The target is an addiction module antidote protein from Gammaproteobacteria, or possibly one domain of it.

Target sequence: MGKTAEFKTSDYLQSEQDRAEYLKVALESNDDKLILLAMREIIDSMGGMSQLSQDTGLARESLYRTLSKKGNPRFDTLIKLLDYIGLEIDFIPKHKKAV

The site is a largely helical surface with adjoining loops, mixing hydrophobic and charged side chains. The binder is a nanobody, numbered sequentially along its chain rather than by an antibody scheme.

Starting binder: QVQLVESGGGLVQAGGSLRLSCAASGFTLSDASTWWYRQAPGKEREWVAAIGLISGETWYADSVKGRFTISRDNAKNTVYLQMNSLKPEDTAVYYCNVILPRRGGGVQNYWGQGTQVTVSA

The two are predicted to dock like this:
């Protein structure tokens, strides 16, 4: 019995605020793969790929490929996934550069 | 108290190997993703590798793929980074990082102190 049903995972990524902050940390990596990993872990905390497929109508095999190490999601897929986890894209200007 | 302690750094010749450790206390490592970063002098910190919290799936930056292996020993509450075929450009301070839930909402970032890796030509 490796991982138990103690639900440390359920405490970890259950609120939309926690998910947003988790993705913010992933974005600081400047690596697209880390964002995919972070999204994969949020999905896993919510019932996994099977539940995601059922709720979104996206094919399960496509979702595994999209959120894999080799994934490169289409923008519309990314938007659907963000919506599913309770998030939306907001654009925040970078700091004004001193010149 | 949450604490991360990196160890295993040192000086090694190009082509050599090192194994870094990130020992955790105050929480169970299998309840969080562990991420390895590195920072060379004068450069921005860059992500190197990660091990996922639920699946234990491992992920790598392209610059280290095939040479580095991340693993977790839950009995020792420790994550390892096995670094093989080291190159001078791998020279950096290596940090482990976790993100944990905070009481009252949100998340908290925790970093170790870092361990120096120096790869000589």
């Amino acid at each position: 019995m490796g991982k138990t049903a103690e639900f440390k995972t359920s405490d970890y990524l259950q609120s939309e605020q926690d998910r947003a902050e988790y993705l913010k940390v992933a974005l600081e990596s400047n690596d697209d793969k880390l964002i995919l990993l972070a999204m994969r872990e949020i999905i896993d905390s919510m019932g996994g790929m099977s539940q995601l497929s059922q709720d979104t109508g996206l094919a399960r095999e496509s979702l595994y490929r999209t959120l894999s190490k080799k994934g490169n999601p289409r923008f519309d897929t990314l938007i659907k996934l963000l919506d599913y986890i309770g998030l939306e894209i907001d654009f925040i200007p970078k700091h004004k550069k001193a010149v | 108290q949450v604490q991360l302690v990196e160890s295993g750094g040192g000086l090694v010749q190009a082509g050599g190997s090192l194994r870094l450790s990130c020992a955790a206390s105050g929480f169970t490592l299998s309840d969080a993703s562990t991420w390895w970063y590195r920072q060379a002098p004068g450069k921005e910190r860059e992500w190197v590798a990660a091990i996922g919290l639920i699946s234990g799936e491992t992920w790598y930056a392209d610059s280290v793929k095939g040479r580095f292996t991340i693993s977790r020993d839950n009995a020792k509450n420790t994550v390892y980074l096995q670094m093989n075929s080291l190159k001078p450009e791998d020279t950096a301070v290596y940090y482990c990082n976790v993100i944990l839930p905070r009481r009252g909402g949100g998340v908290q970032n925790y970093w170790g102190q870092g361990t120096q890796v120096t790869v000589s030509a």

All structures and binding outcomes here are computed, not measured. The starting design has no reliably modelled position on the target.

## Mutant 1

What does W35H+L53H+E57W do across the binder's CDR1 and CDR2?

Prediction: The combination is expected to hurt. Neither version docks convincingly, so contacts cannot explain the result or single out one replacement. The starting design stays.

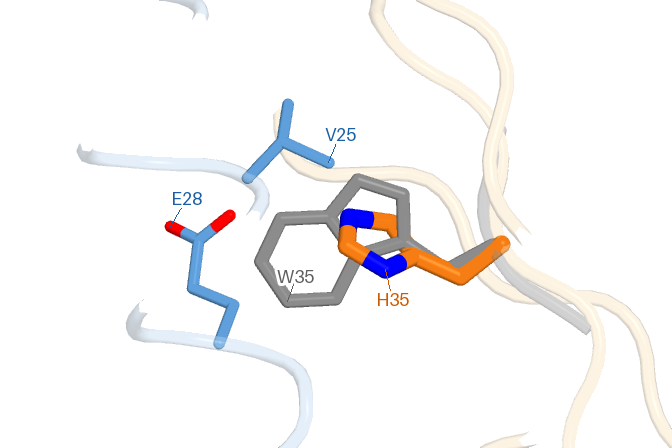
W35H near target Val25 and Glu28, with the old binder laid onto the new pose (old side chain gray, new orange, target residues blue). In every panel, a dashed line is a polar contact in that particular model; the text follows the consensus of the predictions, so the two can differ.

## Mutant 2

What follows from adding a methyl group in CDR2 with G52A?

Prediction: G52A is predicted to strengthen binding. The complex now takes a defined pose, with Ala52 against the target's Glu41. The methyl may fill a small gap or steady the loop, since alanine is less flexible than glycine. This becomes the best design so far.

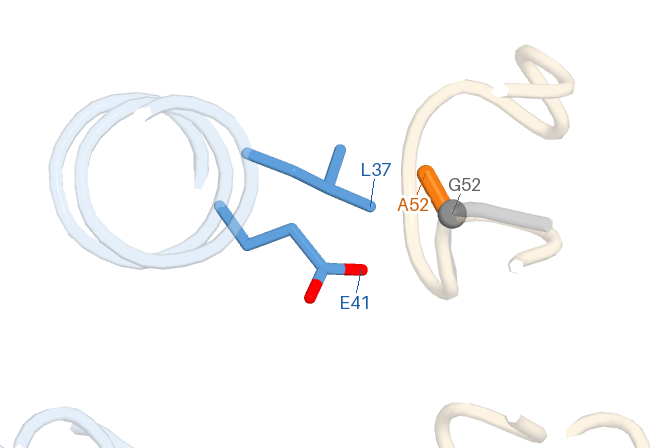
G52A with target Leu37 and Glu41.

## Mutant 3

How does A50L, also in CDR2, fare?

Prediction: It comes out far behind in the prediction. Ala50 only grazes the target's Leu34 and Leu37, and with leucine the pose becomes unreliable. These hydrophobic neighbors suit leucine chemically, but there may be too little room. Ala50 stays.

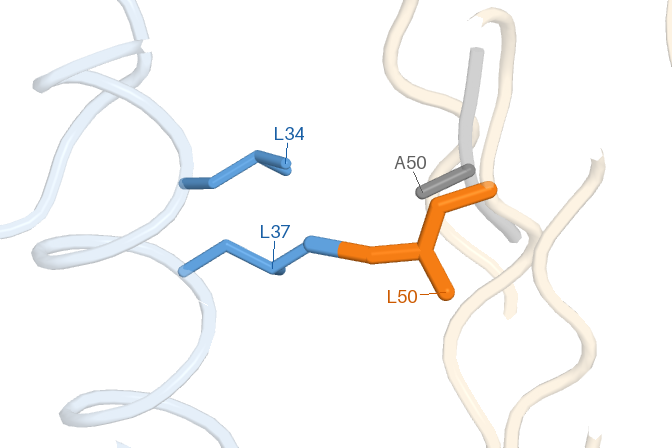
A50L with target Leu34 and Leu37.

## Mutant 4

What is the effect of A32V in CDR1?

Prediction: A32V is expected to reduce affinity. Ala32 has no lasting contact, whereas valine reaches the target's Phe7. Binder Asp31 and Ile99 gain backbone hydrogen bonds, but Trp35 trades target Tyr22 and Ala26 for Leu37, and binder Leu53 leaves target Tyr12. The rearrangement seems to cost more than it adds, and Ala32 is retained.

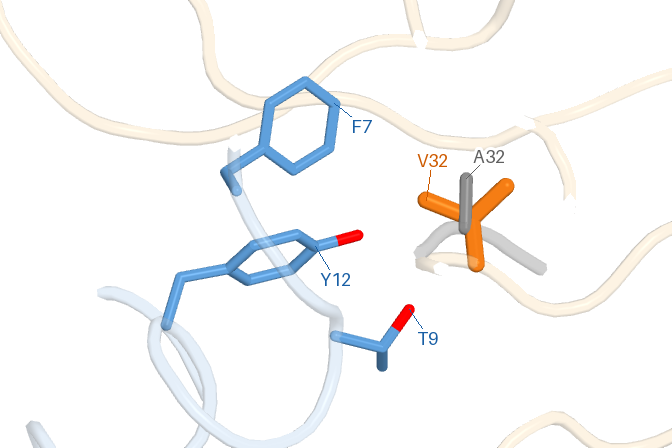
A32V with target Phe7, Thr9 and Tyr12.

## Mutant 5

What happens when G106E puts an acid in CDR3?

Prediction: The mutant is predicted to bind more weakly. The Gly106 backbone hydrogen-bonds to the target's Asp18, while glutamate finds no stable partner. Binder Val107 also loses its contacts with target Asp18 and Glu21, and Trp35 leaves target Tyr22. Repulsion from this acidic patch may displace the loop. Gly106 stays.

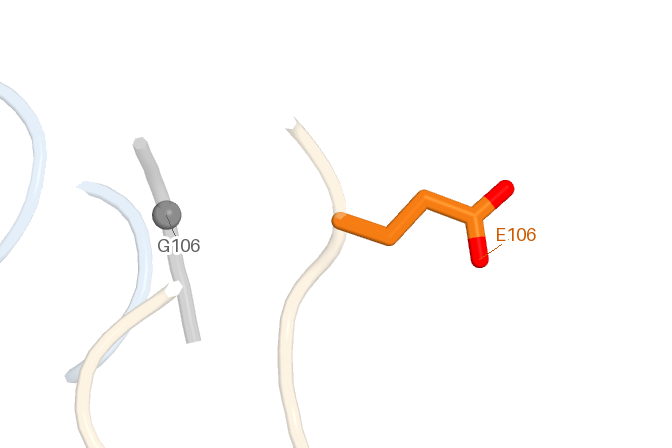
G106E, with the old binder laid onto the new pose and no target residue near enough to draw.

## Mutant 6

What happens when S33D puts an acid in CDR1?

Prediction: S33D is expected to enhance affinity. Ser33 hydrogen-bonds to the target's Tyr22 and Glu41. Aspartate instead hydrogen-bonds to and rests against both Tyr12 and Tyr22, whose hydroxyls suit a carboxylate. Binder Ile54 also gains contacts with target Tyr12 and Glu41. These gains apparently outweigh the like charge of nearby Glu41 and the losses elsewhere, including binder Glu57's salt bridge to target Lys69. S33D is carried forward.

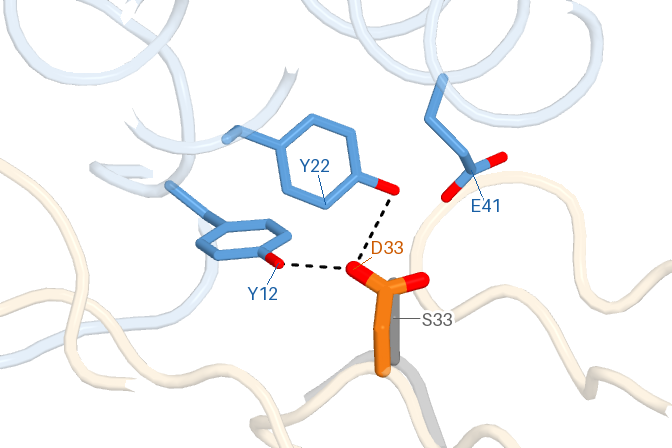
S33D with target Tyr12, Tyr22 and Glu41.

## Mutant 7

How does a smaller aromatic in CDR1, W35F, compare?

Prediction: Binding is expected to stay about the same. Trp35 covers the target's Tyr22, Val25, Ala26 and Leu34. Phenylalanine keeps only Leu34, while binder Ala52 picks up target Leu37. The full reach of tryptophan therefore seems dispensable, though the best design so far keeps it.

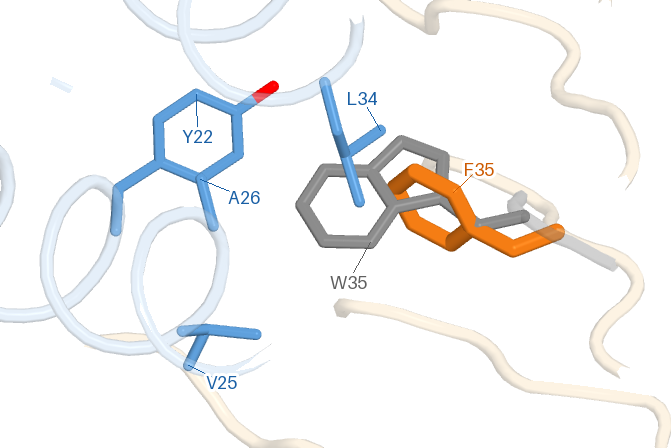
W35F with target Tyr22, Val25, Ala26 and Leu34.

## Mutant 8

What does E57F+G104S+G106E do across CDR2 and CDR3?

Prediction: It is predicted to weaken binding greatly. Beforehand, Glu57 forms a salt bridge with the target's Arg40, Gly106 bonds to target Asp18, and Gly104 has no regular partner. Afterward, no dependable pose remains. Phenylalanine cannot make that bridge, and G106E is unfavorable alone, but the blame cannot be apportioned. None is kept.

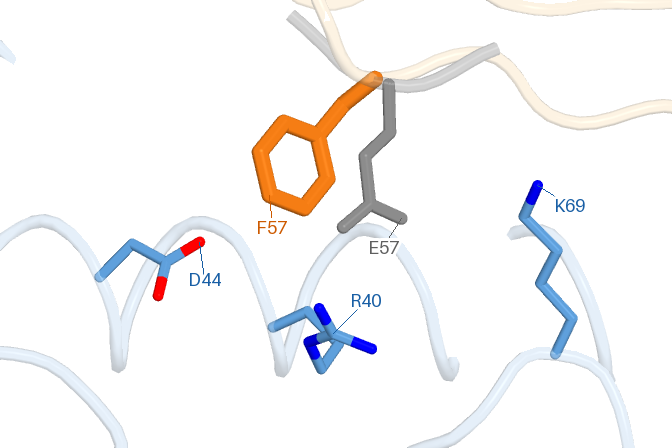
E57F near target Arg40, Asp44 and Lys69, with the mutant laid onto the earlier design's pose.

## Mutant 9

What comes of shortening a CDR2 side chain with L53V?

Prediction: The mutant is predicted to bind much more weakly. Leu53 lies against the target's Tyr12, and its backbone hydrogen-bonds to target Glu41. With valine the docking becomes uncertain, leaving no contacts to explain why so modest a replacement matters in this background. It is set aside.

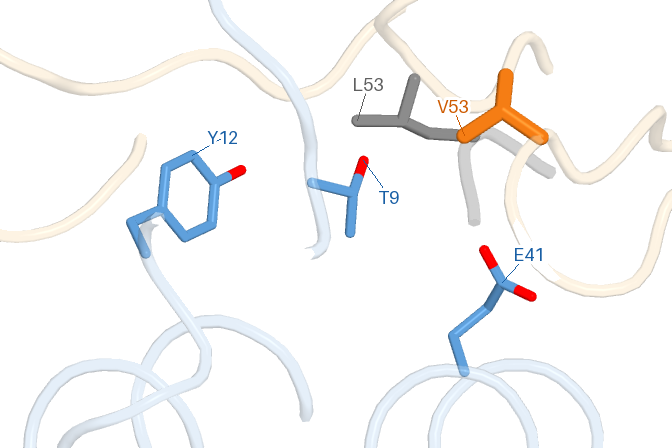
L53V with target Thr9, Tyr12 and Glu41.

## Mutant 10

How does G104R in CDR3 affect binding?

Prediction: It comes out about level in the prediction. Neither glycine nor arginine holds a contact with the target, so the added charge probably stays in solvent. Gly104 remains.

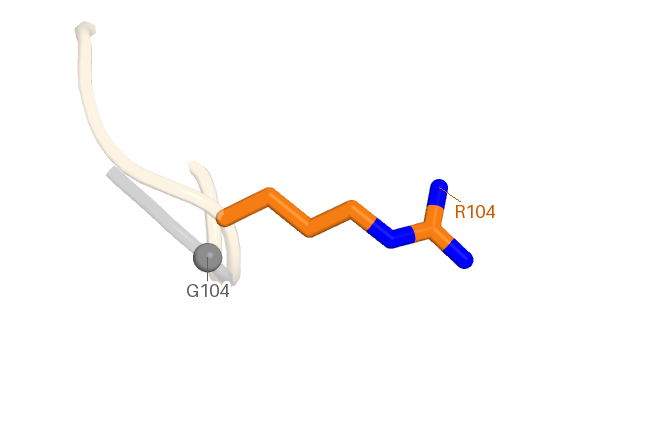
G104R, with no target residue near enough to draw.

## Mutant 11

What does removing a CDR2 hydroxyl with S55A do?

Prediction: S55A is expected to hurt badly. Ser55 hydrogen-bonds to the target's Glu41 through both backbone and side chain. Alanine cannot supply the side-chain bond, and the model no longer settles on a pose. The hydroxyl probably helps anchor the loop, and Ser55 stays.

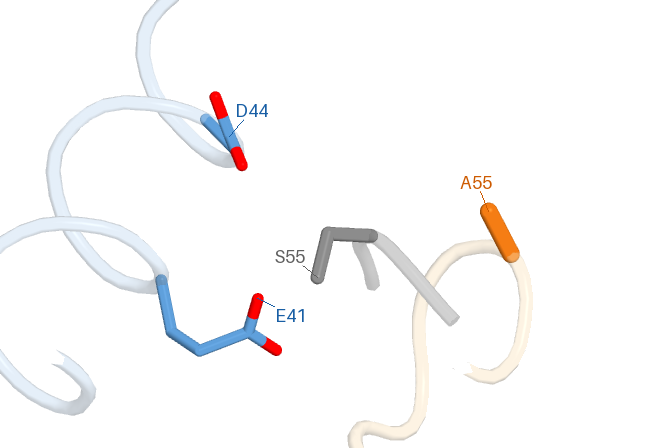
S55A near target Glu41 and Asp44, with the mutant laid onto the earlier design's pose.

## Mutant 12

How does L53V+L100D+N109R, spanning CDR2 and CDR3, fare?

Prediction: This mutant is predicted to bind more tightly. Val53 preserves leucine's contacts with the target's Tyr12 and Glu41. Leu100 only brushes target Tyr12, and Asp100 has no persistent contact. Arg109 lies against target Val25, as asparagine does, and adds a salt bridge to Glu28. Binder Asp31 and Pro101 gain backbone hydrogen bonds to target Tyr12 and Leu13 respectively, and Ala52 reaches Leu37, although binder Asp33 loses its bond to Tyr12.

Since L53V alone is strongly unfavorable, its effect evidently depends on its companions. The new salt bridge is a plausible contributor, but neither CDR3 replacement is tested alone. All three enter the best design so far.

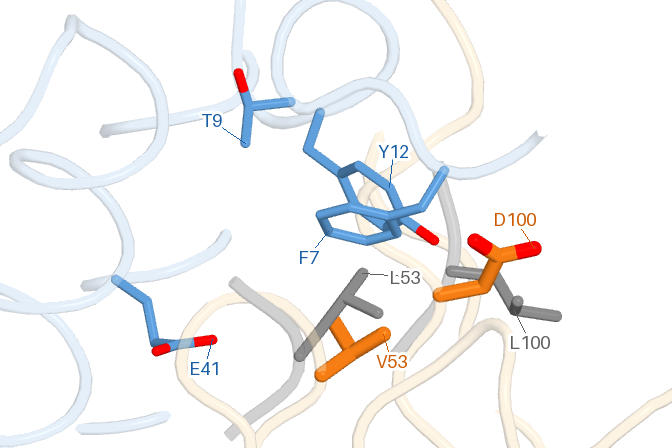
L53V and L100D with target Phe7, Thr9, Tyr12 and Glu41.

## Mutant 13

What is the effect of a positive charge in CDR2, S55R?

Prediction: S55R comes out behind in the prediction. Arginine keeps the backbone bond to the target's Glu41 and gains a salt bridge to Asp44, but gives up serine's side-chain bond. It also approaches the like-charged target Arg40, which loses its bridge to binder Glu57. As with alanine, the missing hydroxyl may matter. Ser55 is retained.

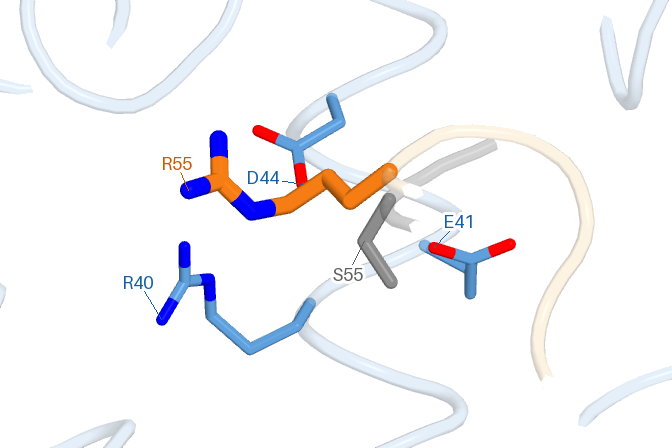
S55R with target Arg40, Glu41 and Asp44.

## Mutant 14

What follows from G106A in CDR3?

Prediction: Affinity is expected to change little. Glycine's backbone bond to the target's Asp18 gives way to a faint touch. That bond thus seems dispensable, suggesting that the earlier glutamate's cost lies in its charge or size. Gly106 stays.

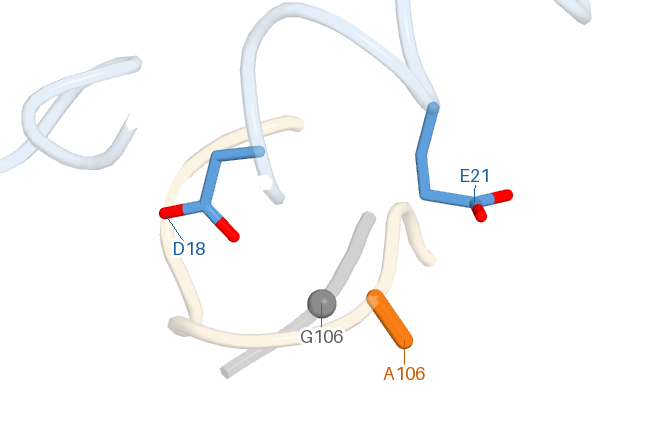
G106A with target Asp18 and Glu21.

## Mutant 15

How does I54R in CDR2 compare?

Prediction: I54R is expected to reduce affinity sharply. Ile54 nestles among the target's Tyr12, Glu41, Asp44 and Ser45. Arginine hydrogen-bonds to the backbone of target Thr9 and Asp44 but leaves Tyr12. Binder Val53 and Pro101 lose their backbone bonds to target Glu41 and Leu13, and Ala52 leaves Leu37. The long side chain may disturb the surrounding fit, despite having acidic neighbors. Ile54 stays.

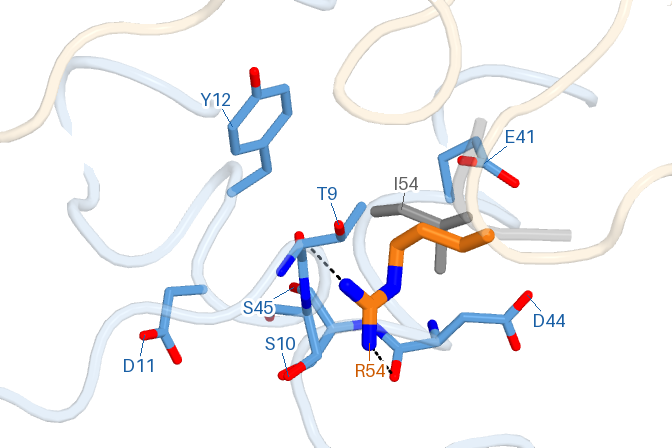
I54R with target Thr9, Tyr12, Glu41, Asp44 and Ser45.

## Mutant 16

What does G104H do in CDR3?

Prediction: It is expected neither to help nor to hurt. Glycine and histidine both merely skim the target's Asp18. Together with the arginine result, this suggests a tolerant position at the edge of the interface. Gly104 is kept.

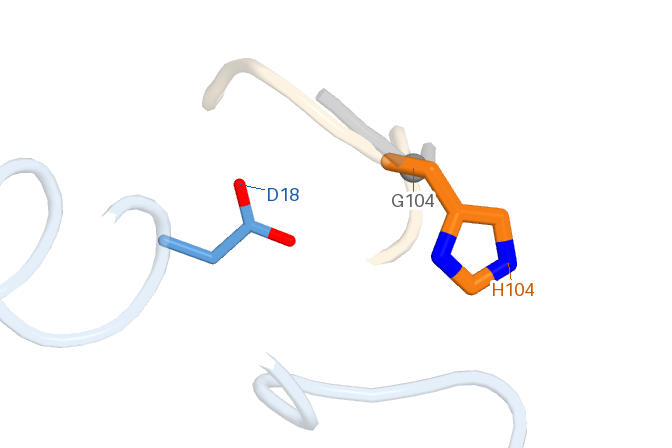
G104H with target Asp18.

## Mutant 17

What comes of an aromatic ring in CDR2, I54Y?

Prediction: I54Y is predicted to weaken binding substantially. Tyrosine keeps isoleucine's contacts with the target's Tyr12, Asp44 and Ser45 and adds Thr9, but no longer rests against Glu41, though its backbone bond there survives. Binder Val53 and Pro101 lose the same backbone bonds as with arginine. Two chemically different, larger residues sharing these losses points to limited space. Ile54 is retained.

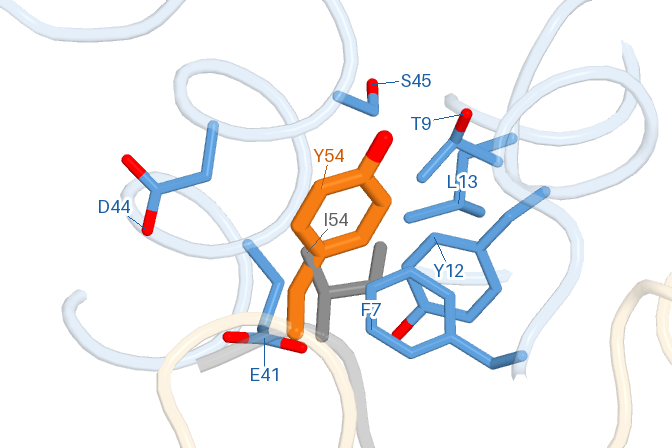
I54Y with target Thr9, Tyr12, Glu41, Asp44 and Ser45.

## What this target wants

The overall best is mutant 12, carrying S33D+G52A+L53V+L100D+N109R. It has a confidently modelled interface and is predicted to bind far more tightly than the starting design.

Final binder: QVQLVESGGGLVQAGGSLRLSCAASGFTLSDADTWWYRQAPGKEREWVAAIAVISGETWYADSVKGRFTISRDNAKNTVYLQMNSLKPEDTAVYYCNVIDPRRGGGVQRYWGQGTQVTVSA

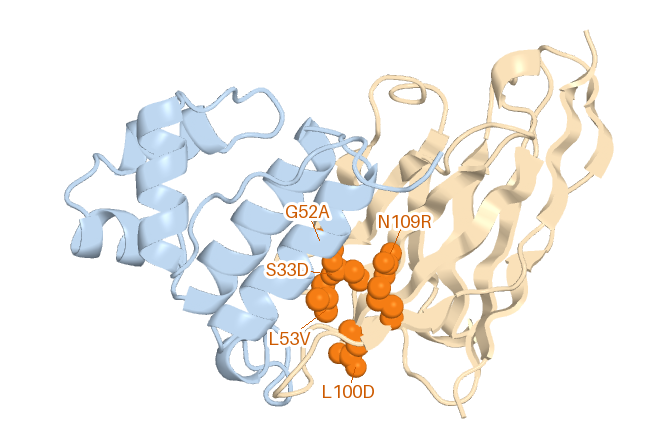
The whole final complex, with the target pale blue, the binder pale orange and side chains that differ from the start as orange spheres.

The predictions favor a compact CDR2 around the target's Glu41: alanine at 52, isoleucine at 54 and a serine hydroxyl at 55, with backbone hydrogen bonds from 53 through 55. In CDR1 they favor Asp33 beside target Tyr22, and accept either tryptophan or phenylalanine at 35 against target Leu34. Val53 is favored only together with Asp100 and Arg109, the last pairing with target Glu28.

Other modelled contacts are not tested individually. Binder Trp47 and Trp59 cover the region around target Lys33, Leu34 and Leu37, while Glu57 and Asp62 pair with target Arg40 and Lys33. In CDR3, Pro101 bonds to the target's Leu13 backbone, and Val107 lies against target Asp18, Glu21 and Tyr22.

The predictions disfavor larger side chains at binder positions 32, 50 and 54, loss of the Ser55 hydroxyl, and glutamate at 106, while position 104 offers little either way. A new contact is not expected to be enough when it disrupts those already in place.